Replacements in a nanobody against a LysR-type helix-turn-helix domain

The target is an HTH lysR-type domain-containing protein from Gammaproteobacteria: MNKLRHMSLFAHIVESGSITAAAQSLDLSKSVVSQHLKSLEQDLGVTLLKRTTRRQSLTFAGKAFYEQCKVLNQTAQHAWHEAQ

The starting nanobody, numbered sequentially along its chain like the target, is: QVQLVESGGGLVQPGGSLRLSCAASGSISSLTRMGWYRQAPGKQRELVAHIGSGGITNYADSVKGRFTISRDNAKNTVYLQMNSLKPEDTAVYYCNEREAMVEDDDPDPDSGALSWGQGTQVTVSS

Folding the sequences together gives this model.
Amino acid sequence: MNKLRHMSLFAHIVESGSITAAAQSLDLSKSVVSQHLKSLEQDLGVTLLKRTTRRQSLTFAGKAFYEQCKVLNQTAQHAWHEAQ
Amino acid sequence: QVQLVESGGGLVQPGGSLRLSCAASGSISSLTRMGWYRQAPGKQRELVAHIGSGGITNYADSVKGRFTISRDNAKNTVYLQMNSLKPEDTAVYYCNEREAMVEDDDPDPDSGALSWGQGTQVTVSS
């Protein structure tokens, strides 16, 4: 289920604000997080983030995709919460 | 650009608790992150916690387990619940709104910042 994992990770990266923060929050290495982001953009065939200086900003496609990925994460969190 | 107003600061003994509030003058964008930063005298402003529009939170190591950031989108308000306060938590606490940007490493506090509150003083002293 690579698509769902990549979508969830993308929302987490954007919400965390850095590759380092996302990696720490997910208990993953920074290189693993970066590789998943690169694979996602390759699989989609679009650029979701573009580097402007020392950071990466959401492209128009990235903003739209993030909103859907956010819904995915929220739905999963809600389901987990309700089962407890 | 919304205006941010912090409240809830004060003087408290070690081990005590405070709850900071940050009220925004209007709706907070789904494409921004809200955060709390603090600045002690003679120190640089540092991240305390931030929360994305989707509810994902991140904390500085020094406050993990003691502080909780939350947001109420209906009230356009962000909160910082501070428990088990220590003298080293003494600082001016600032709320901010920031663009949803992805940085490689430690964020520059001013980079991508859209607005800052004026700050609220927290003093932890016996």

Every structure and binding effect described here is a computed prediction, not a measurement.

Variant 1. For the G52L, N58K, V102I variant, predicted affinity declines sharply from that of the parent sequence, meaning the best design so far. In the parent, binder N58 hydrogen-bonds to target S16, and binder V102 nestles against target I13, V14, S18, I19 and L49. Added bulk may disturb that fit, but the variant has no reliable placement on the target to inspect. We keep the parent.

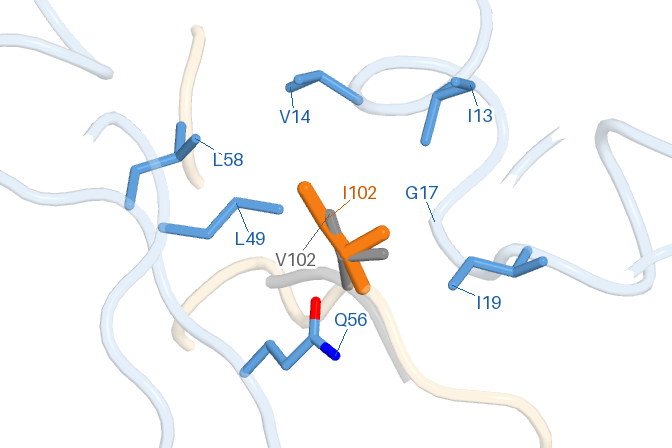
V102I is shown near target I13, V14, I19 and L49, with the old side chain gray, the new one orange and target residues blue. Here and below, any dashes link polar atoms that lie close in one sampled model; the text follows the consensus of the predictions, so the two can differ.

Variant 2. With L31M, G55K and A100R included, the binder is expected to track the parent sequence closely. Binder position 31 gives up its packing on target K63 and Y66, position 55 loses a backbone hydrogen bond to target E15, and the new arginine sits near the like charge of target R55. Binder M101 shifts onto target I13, V14 and G17, which may compensate. None of the three is retained.

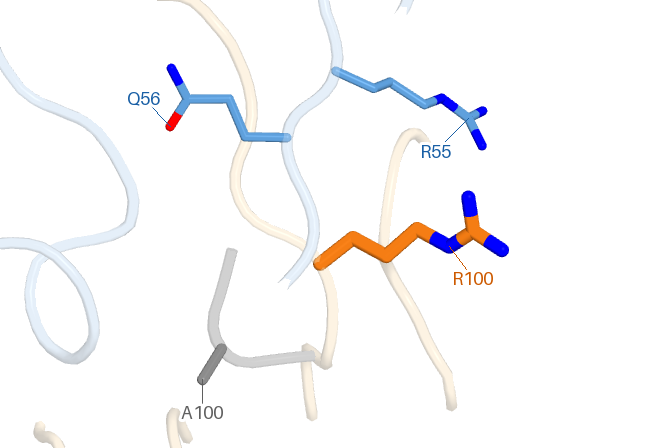
A100R is shown near target R55 and Q56, with the old binder laid onto the new pose.

Variant 3. When G52F, M101Y and V102I are introduced into the parent sequence, predicted binding declines steeply. Two aromatic rings replace a CDR2 glycine that grazes target E15 and a flexible CDR3 methionine that rests on target R55. Crowding is plausible, but the complex is too uncertain to single out any replacement, and the parent stays.

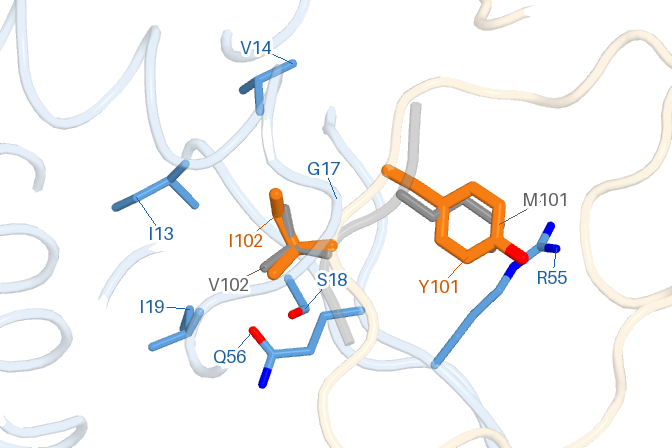
V102I and M101Y are shown with target I13, V14, I19 and R55.

Variant 4. We evaluate S53G for its effect on binding, and the prediction is favorable. The CDR2 serine hydrogen-bonds to target Y66 and K70, whereas glycine only brushes them. Binder S30 picks up a bond to K70, while binder V102 loses touch with target V14. These contacts don't clearly explain the gain, though a more flexible loop may settle more easily. This becomes the parent sequence.

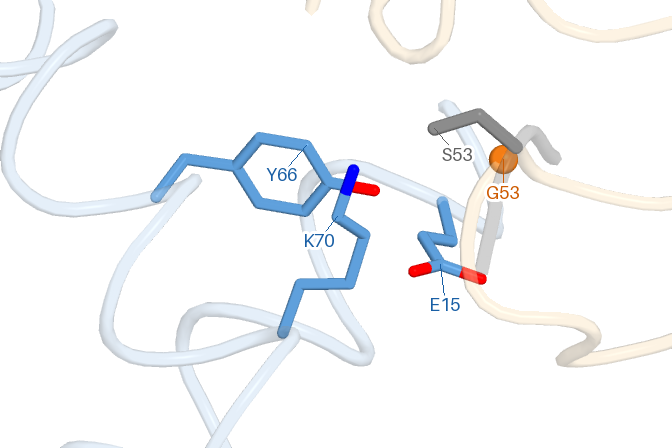
S53G is shown beside target E15, Y66 and K70.

Variant 5. For the N58F, V102K, D104V variant, predicted affinity declines. Binder position 58 trades its bond to target S16 for packing on target A21. Lysine at 102 abandons valine's largely nonpolar site and lies near positively charged target R55, while valine at 104 cannot keep aspartate's salt bridge to target R51. Both charge changes look costly, though neither is isolated. The parent stands.

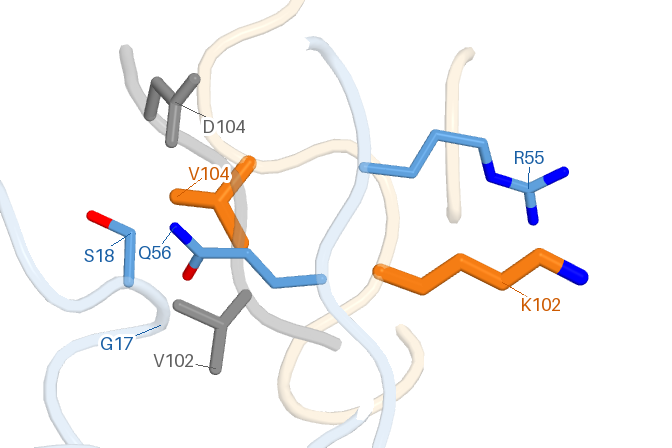
V102K and D104V are shown near target S18, R55 and Q56, with the old binder laid onto the new pose.

Variant 6. With R33H, D106L and S111K included, the binder is predicted to fall far short of the parent sequence. In the parent, binder R33 lies against target E15 and G17, and binder S111 hydrogen-bonds to target R55. Histidine shortens the first side chain, and lysine could bring a repelling charge to the second site. Without a dependable model these remain guesses, and we drop all three replacements.

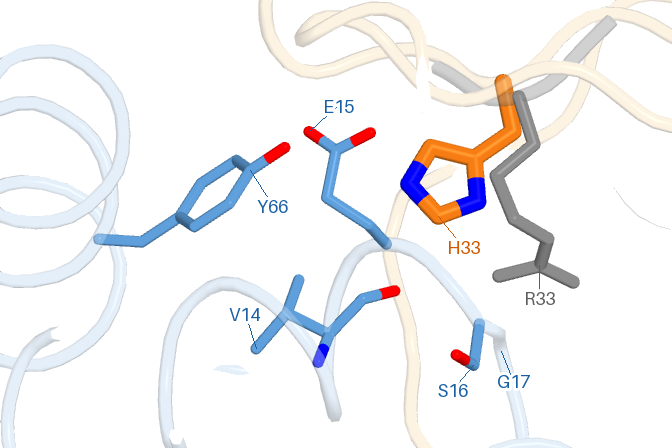
R33H is shown with target V14, E15, G17 and Y66.

Variant 7. When G52S, S111T and G112P enter the parent sequence, modelled binding weakens. Binder S52 gains a hydrogen bond to target E15, but binder G55 loses its own, and binder H50 and I56 lose contacts with target S16 and H12, respectively. Binder T111 packs on target R55 without serine's hydrogen bond. The gains apparently fail to cover the losses, so the parent stays.

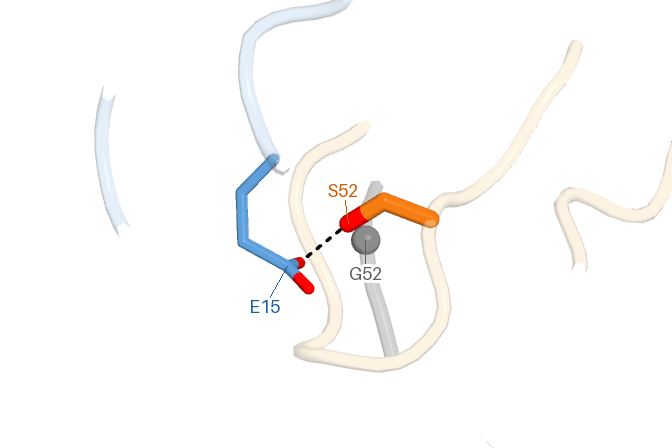
G52S is shown next to target E15.

Variant 8. We evaluate G53E, G55R and D104G together, and the prediction is strongly unfavorable. Two CDR2 glycines near target E15 acquire long, charged side chains, and CDR3 loses the carboxylate that pairs with target R51. Any of these could matter, since no trustworthy complex emerges to separate them. The parent is unchanged.

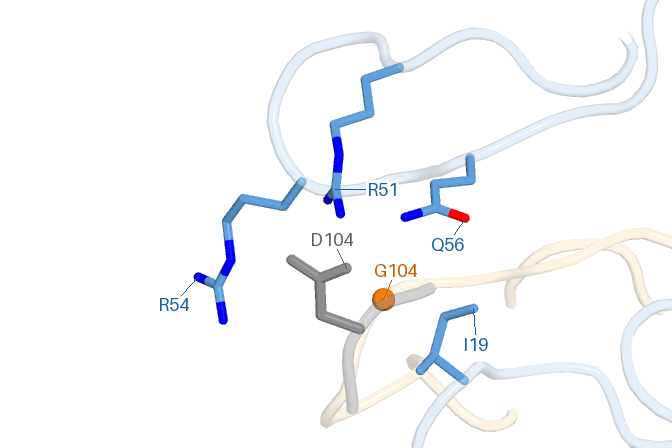
D104G is shown with target I19, R51, R54 and Q56.

Variant 9. For the G52S, G53S, M101I variant, computed affinity drops steeply, and the binder finds no convincing position. We have already seen each serine in a modelled complex, bonding to target E15 or to target Y66 and K70. That casts some suspicion on the branched isoleucine replacing methionine against target R55, although the serines could also interfere with each other. We keep the parent.

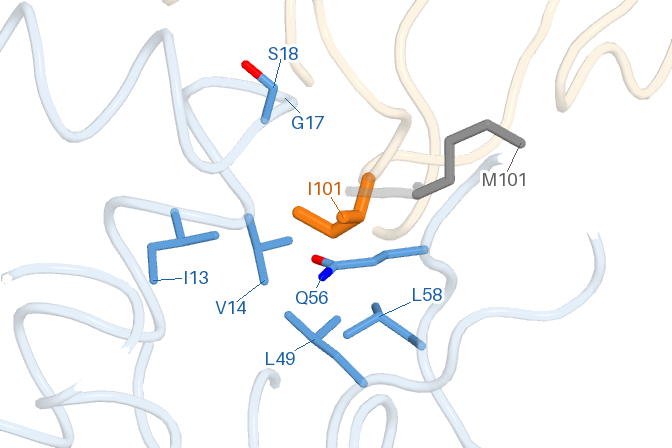
M101I is shown among target I13, V14, L49 and L58.

Variant 10. With N58S, D105E and S111N included, the binder is expected to underperform the parent sequence. Binder E105 keeps the salt bridge to target K30 and adds a hydrogen bond to target T20, and binder N111 still bonds to target R55. The visible loss is at binder position 58, where serine no longer holds target S16. That may contribute to the decline, and the set is discarded.

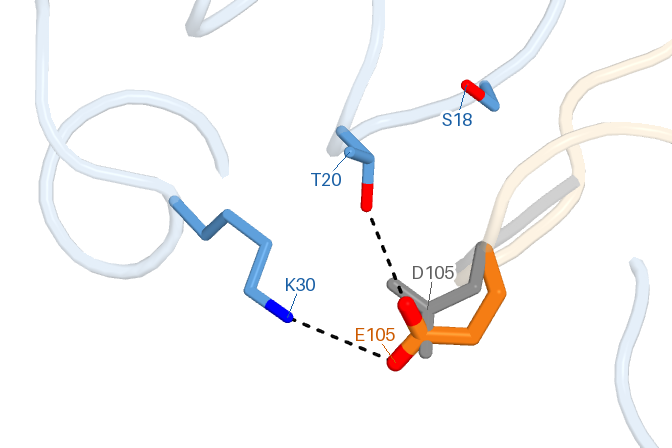
D105E is shown with target S18, T20 and K30.

Variant 11. When V102L alone is introduced into the parent sequence, predicted binding declines sharply. Valine fits against target I13, S18, I19 and L49, while its backbone pairs with that of target Q56. Leucine is also nonpolar but reaches farther, and it yields no reliable complex. Shape seems to matter in this setting, and valine stays.

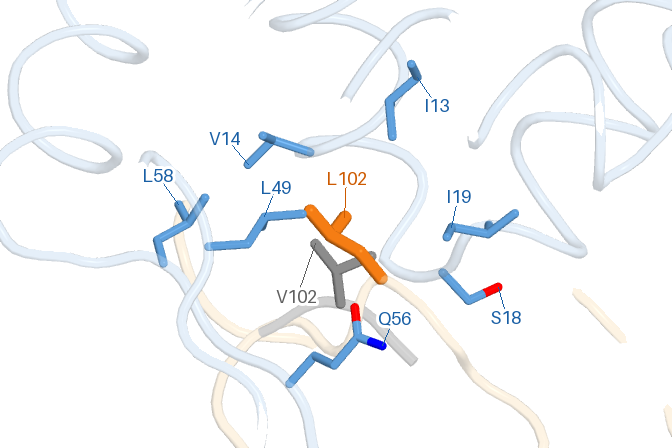
V102L is shown among target I13, V14, I19 and L49.

Variant 12. We evaluate G54N, and the predicted effect on binding is strongly unfavorable. This CDR2 glycine hydrogen-bonds to target E15 through its backbone. The variant cannot be placed with confidence, perhaps because a side chain crowds the contact or alters the turn. The parent keeps its glycine.

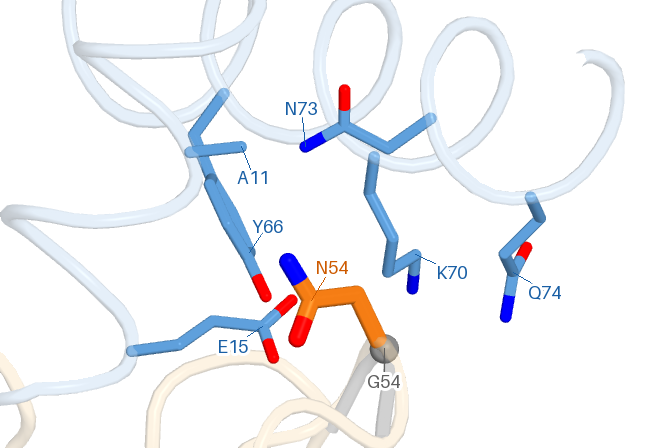
G54N is shown near target E15, Y66, K70 and Q74, with the variant laid onto the earlier design's pose.

Variant 13. For the M101L variant, predicted affinity falls greatly, with no dependable binding arrangement. Binder M101 packs on target R55, and its unbranched chain can presumably adapt where leucine cannot. That reading also fits the variants carrying tyrosine or isoleucine here, and we retain methionine.

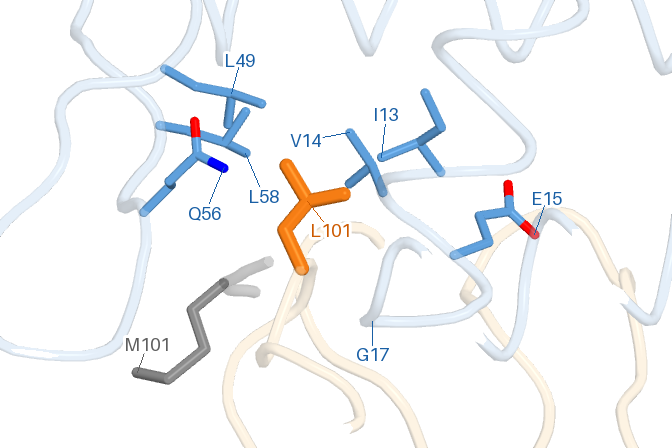
M101L is shown near target I13, V14, L49 and L58, with the variant laid onto the earlier design's pose.

Variant 14. With G54E, D105E and D106Y included, the binder is predicted to trail the parent sequence by a wide margin. No credible complex forms in the model. Glutamate at binder 105 has preserved the target K30 salt bridge before, and binder D106 makes only glancing contact. Position 54 is the likelier problem, with an acid replacing glycine beside acidic target E15. The parent remains.

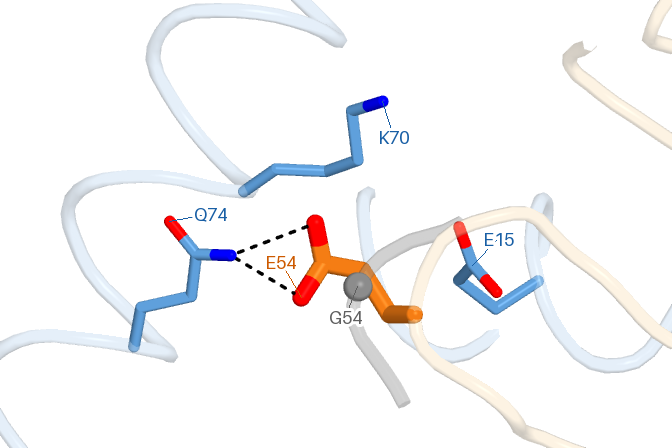
G54E is shown with target E15, K70 and Q74.

Variant 15. When N58Y, A100L and E103T are introduced into the parent sequence, predicted binding improves. Where binder A100 scarcely reaches the target, leucine packs on target V14, L58 and Y66. Binder T103 preserves the backbone bonds to target G17 and I19, and binder Y58 exchanges target S16 for A21. Covering that hydrophobic patch is an appealing explanation, but the three share the credit. All pass into the new parent sequence.

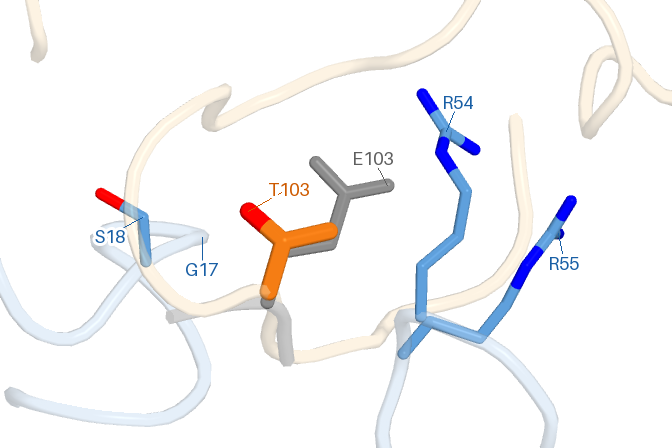
E103T is shown with target G17, S18, R54 and R55.

Variant 16. We evaluate I56K, D104S and P107K, and the prediction is heavily unfavorable. The binder loses an isoleucine that packs on target H12 and E15, the aspartate paired with target R51, and a proline resting on target G17. A more positive CDR3 probably suits the nearby target arginines poorly, but the structure is too uncertain to confirm this. We keep the parent.

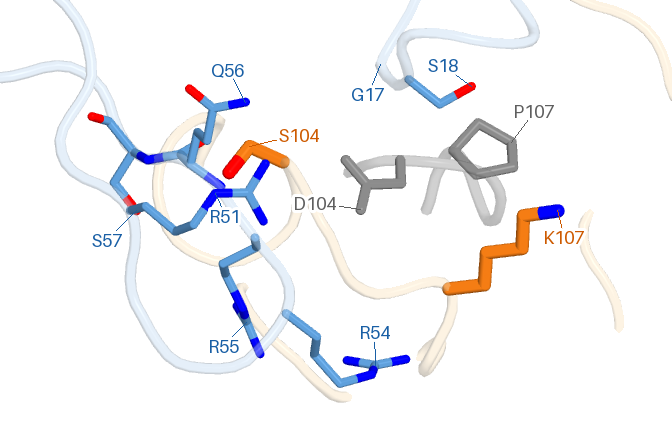
D104S and P107K are shown near target G17, R51, R54 and R55, with the variant laid onto the earlier design's pose.

Variant 17. For the L100V, P107G, S111T variant, predicted affinity declines sharply. Binder V100 still touches target V14 and L58 but no longer reaches Y66. Binder G107 leaves target G17, and binder T111 lacks the bond to target R55. Backbone bonds from binder T103 and D104 to target I19, and from D104 to target T20, also disappear, suggesting a loosened CDR3. The parent stands.

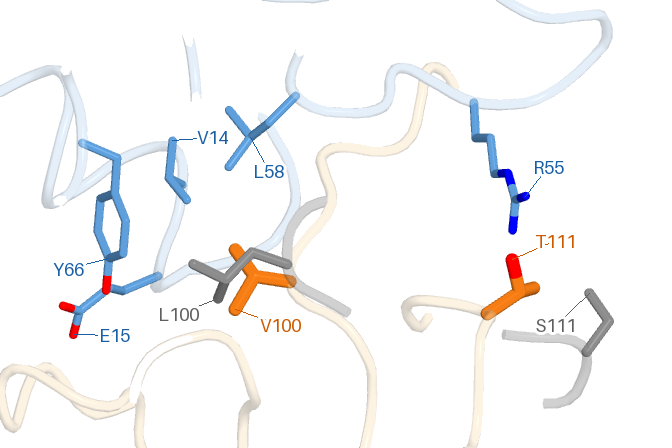
L100V and S111T are shown with target V14, R55, L58 and Y66.

Variant 18. With G52A, G53S and V102L included, the binder is predicted to outbind the parent sequence. Binder A52 packs on target E15, and binder S53 restores the bonds to target Y66 and K70. Binder L102 lies against target I13, G17, S18 and I19 and keeps the backbone pairing with target Q56. Leucine alone was strongly unfavorable in an earlier parent, so the surrounding changes probably help accommodate it. We carry all three forward.

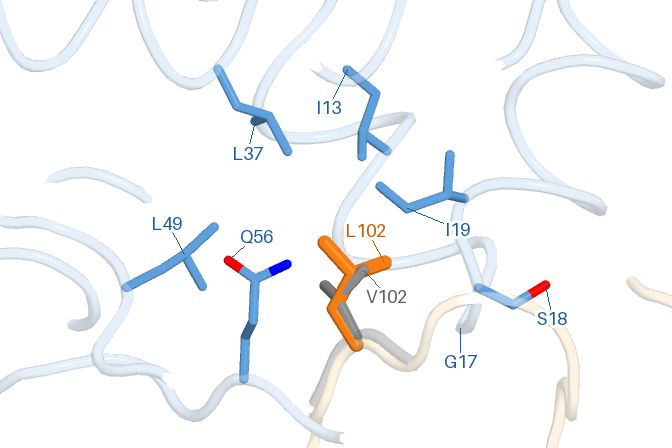
V102L is shown among target I13, G17, S18, I19 and Q56.

Variant 18 is the best design overall, with a confidently modelled interface and far better predicted binding than the start. It carries G52A, N58Y, A100L, V102L and E103T, with serine back at position 53.

Its sequence is: QVQLVESGGGLVQPGGSLRLSCAASGSISSLTRMGWYRQAPGKQRELVAHIASGGITYYADSVKGRFTISRDNAKNTVYLQMNSLKPEDTAVYYCNERELMLTDDDPDPDSGALSWGQGTQVTVSS

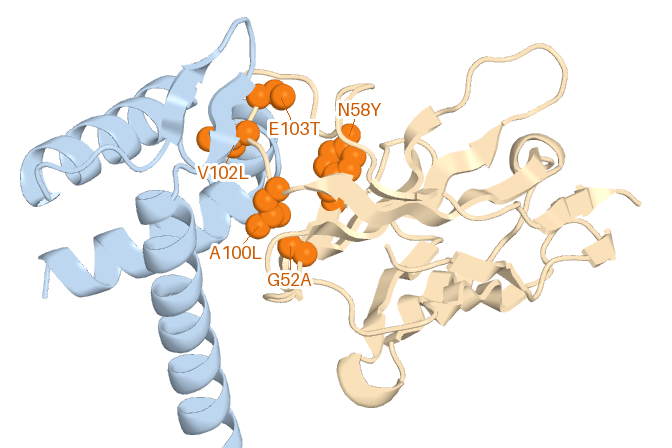
The whole final complex is shown with the target pale blue, the binder pale orange and side chains that differ from the start as orange spheres.

So what does this target want? The predictions favor a CDR3 with a hydrophobic stretch: leucine at 100 against target V14, L58 and Y66, flexible methionine at 101 against target R55, and valine or leucine at 102, depending on context, against target I13 and I19. Backbone bonds from binder 102 to 104 hold this loop to target Q56, G17, I19 and T20. The favored designs then offer aspartates at 104 and 105 to target R51 and K30, and serine at 111 to target R55.

Around target E15, the predictions favor small CDR2 residues: glycine or alanine at 52, glycine or serine at 53, and glycine at 54, with isoleucine at 56 packing alongside. In CDR1, S30 bonds to target E67, L31 rests on target K63 and Y66, and R33 bonds to the backbone of target V14.

They argue against replacing binder G54 or M101 and, less conclusively because these changes come in groups, against bulk at 52, lysine at 102 and removing the acid at 104. Above all, they favor judging replacements in context, since the same leucine at 102 appears in both a steep predicted loss and the best design.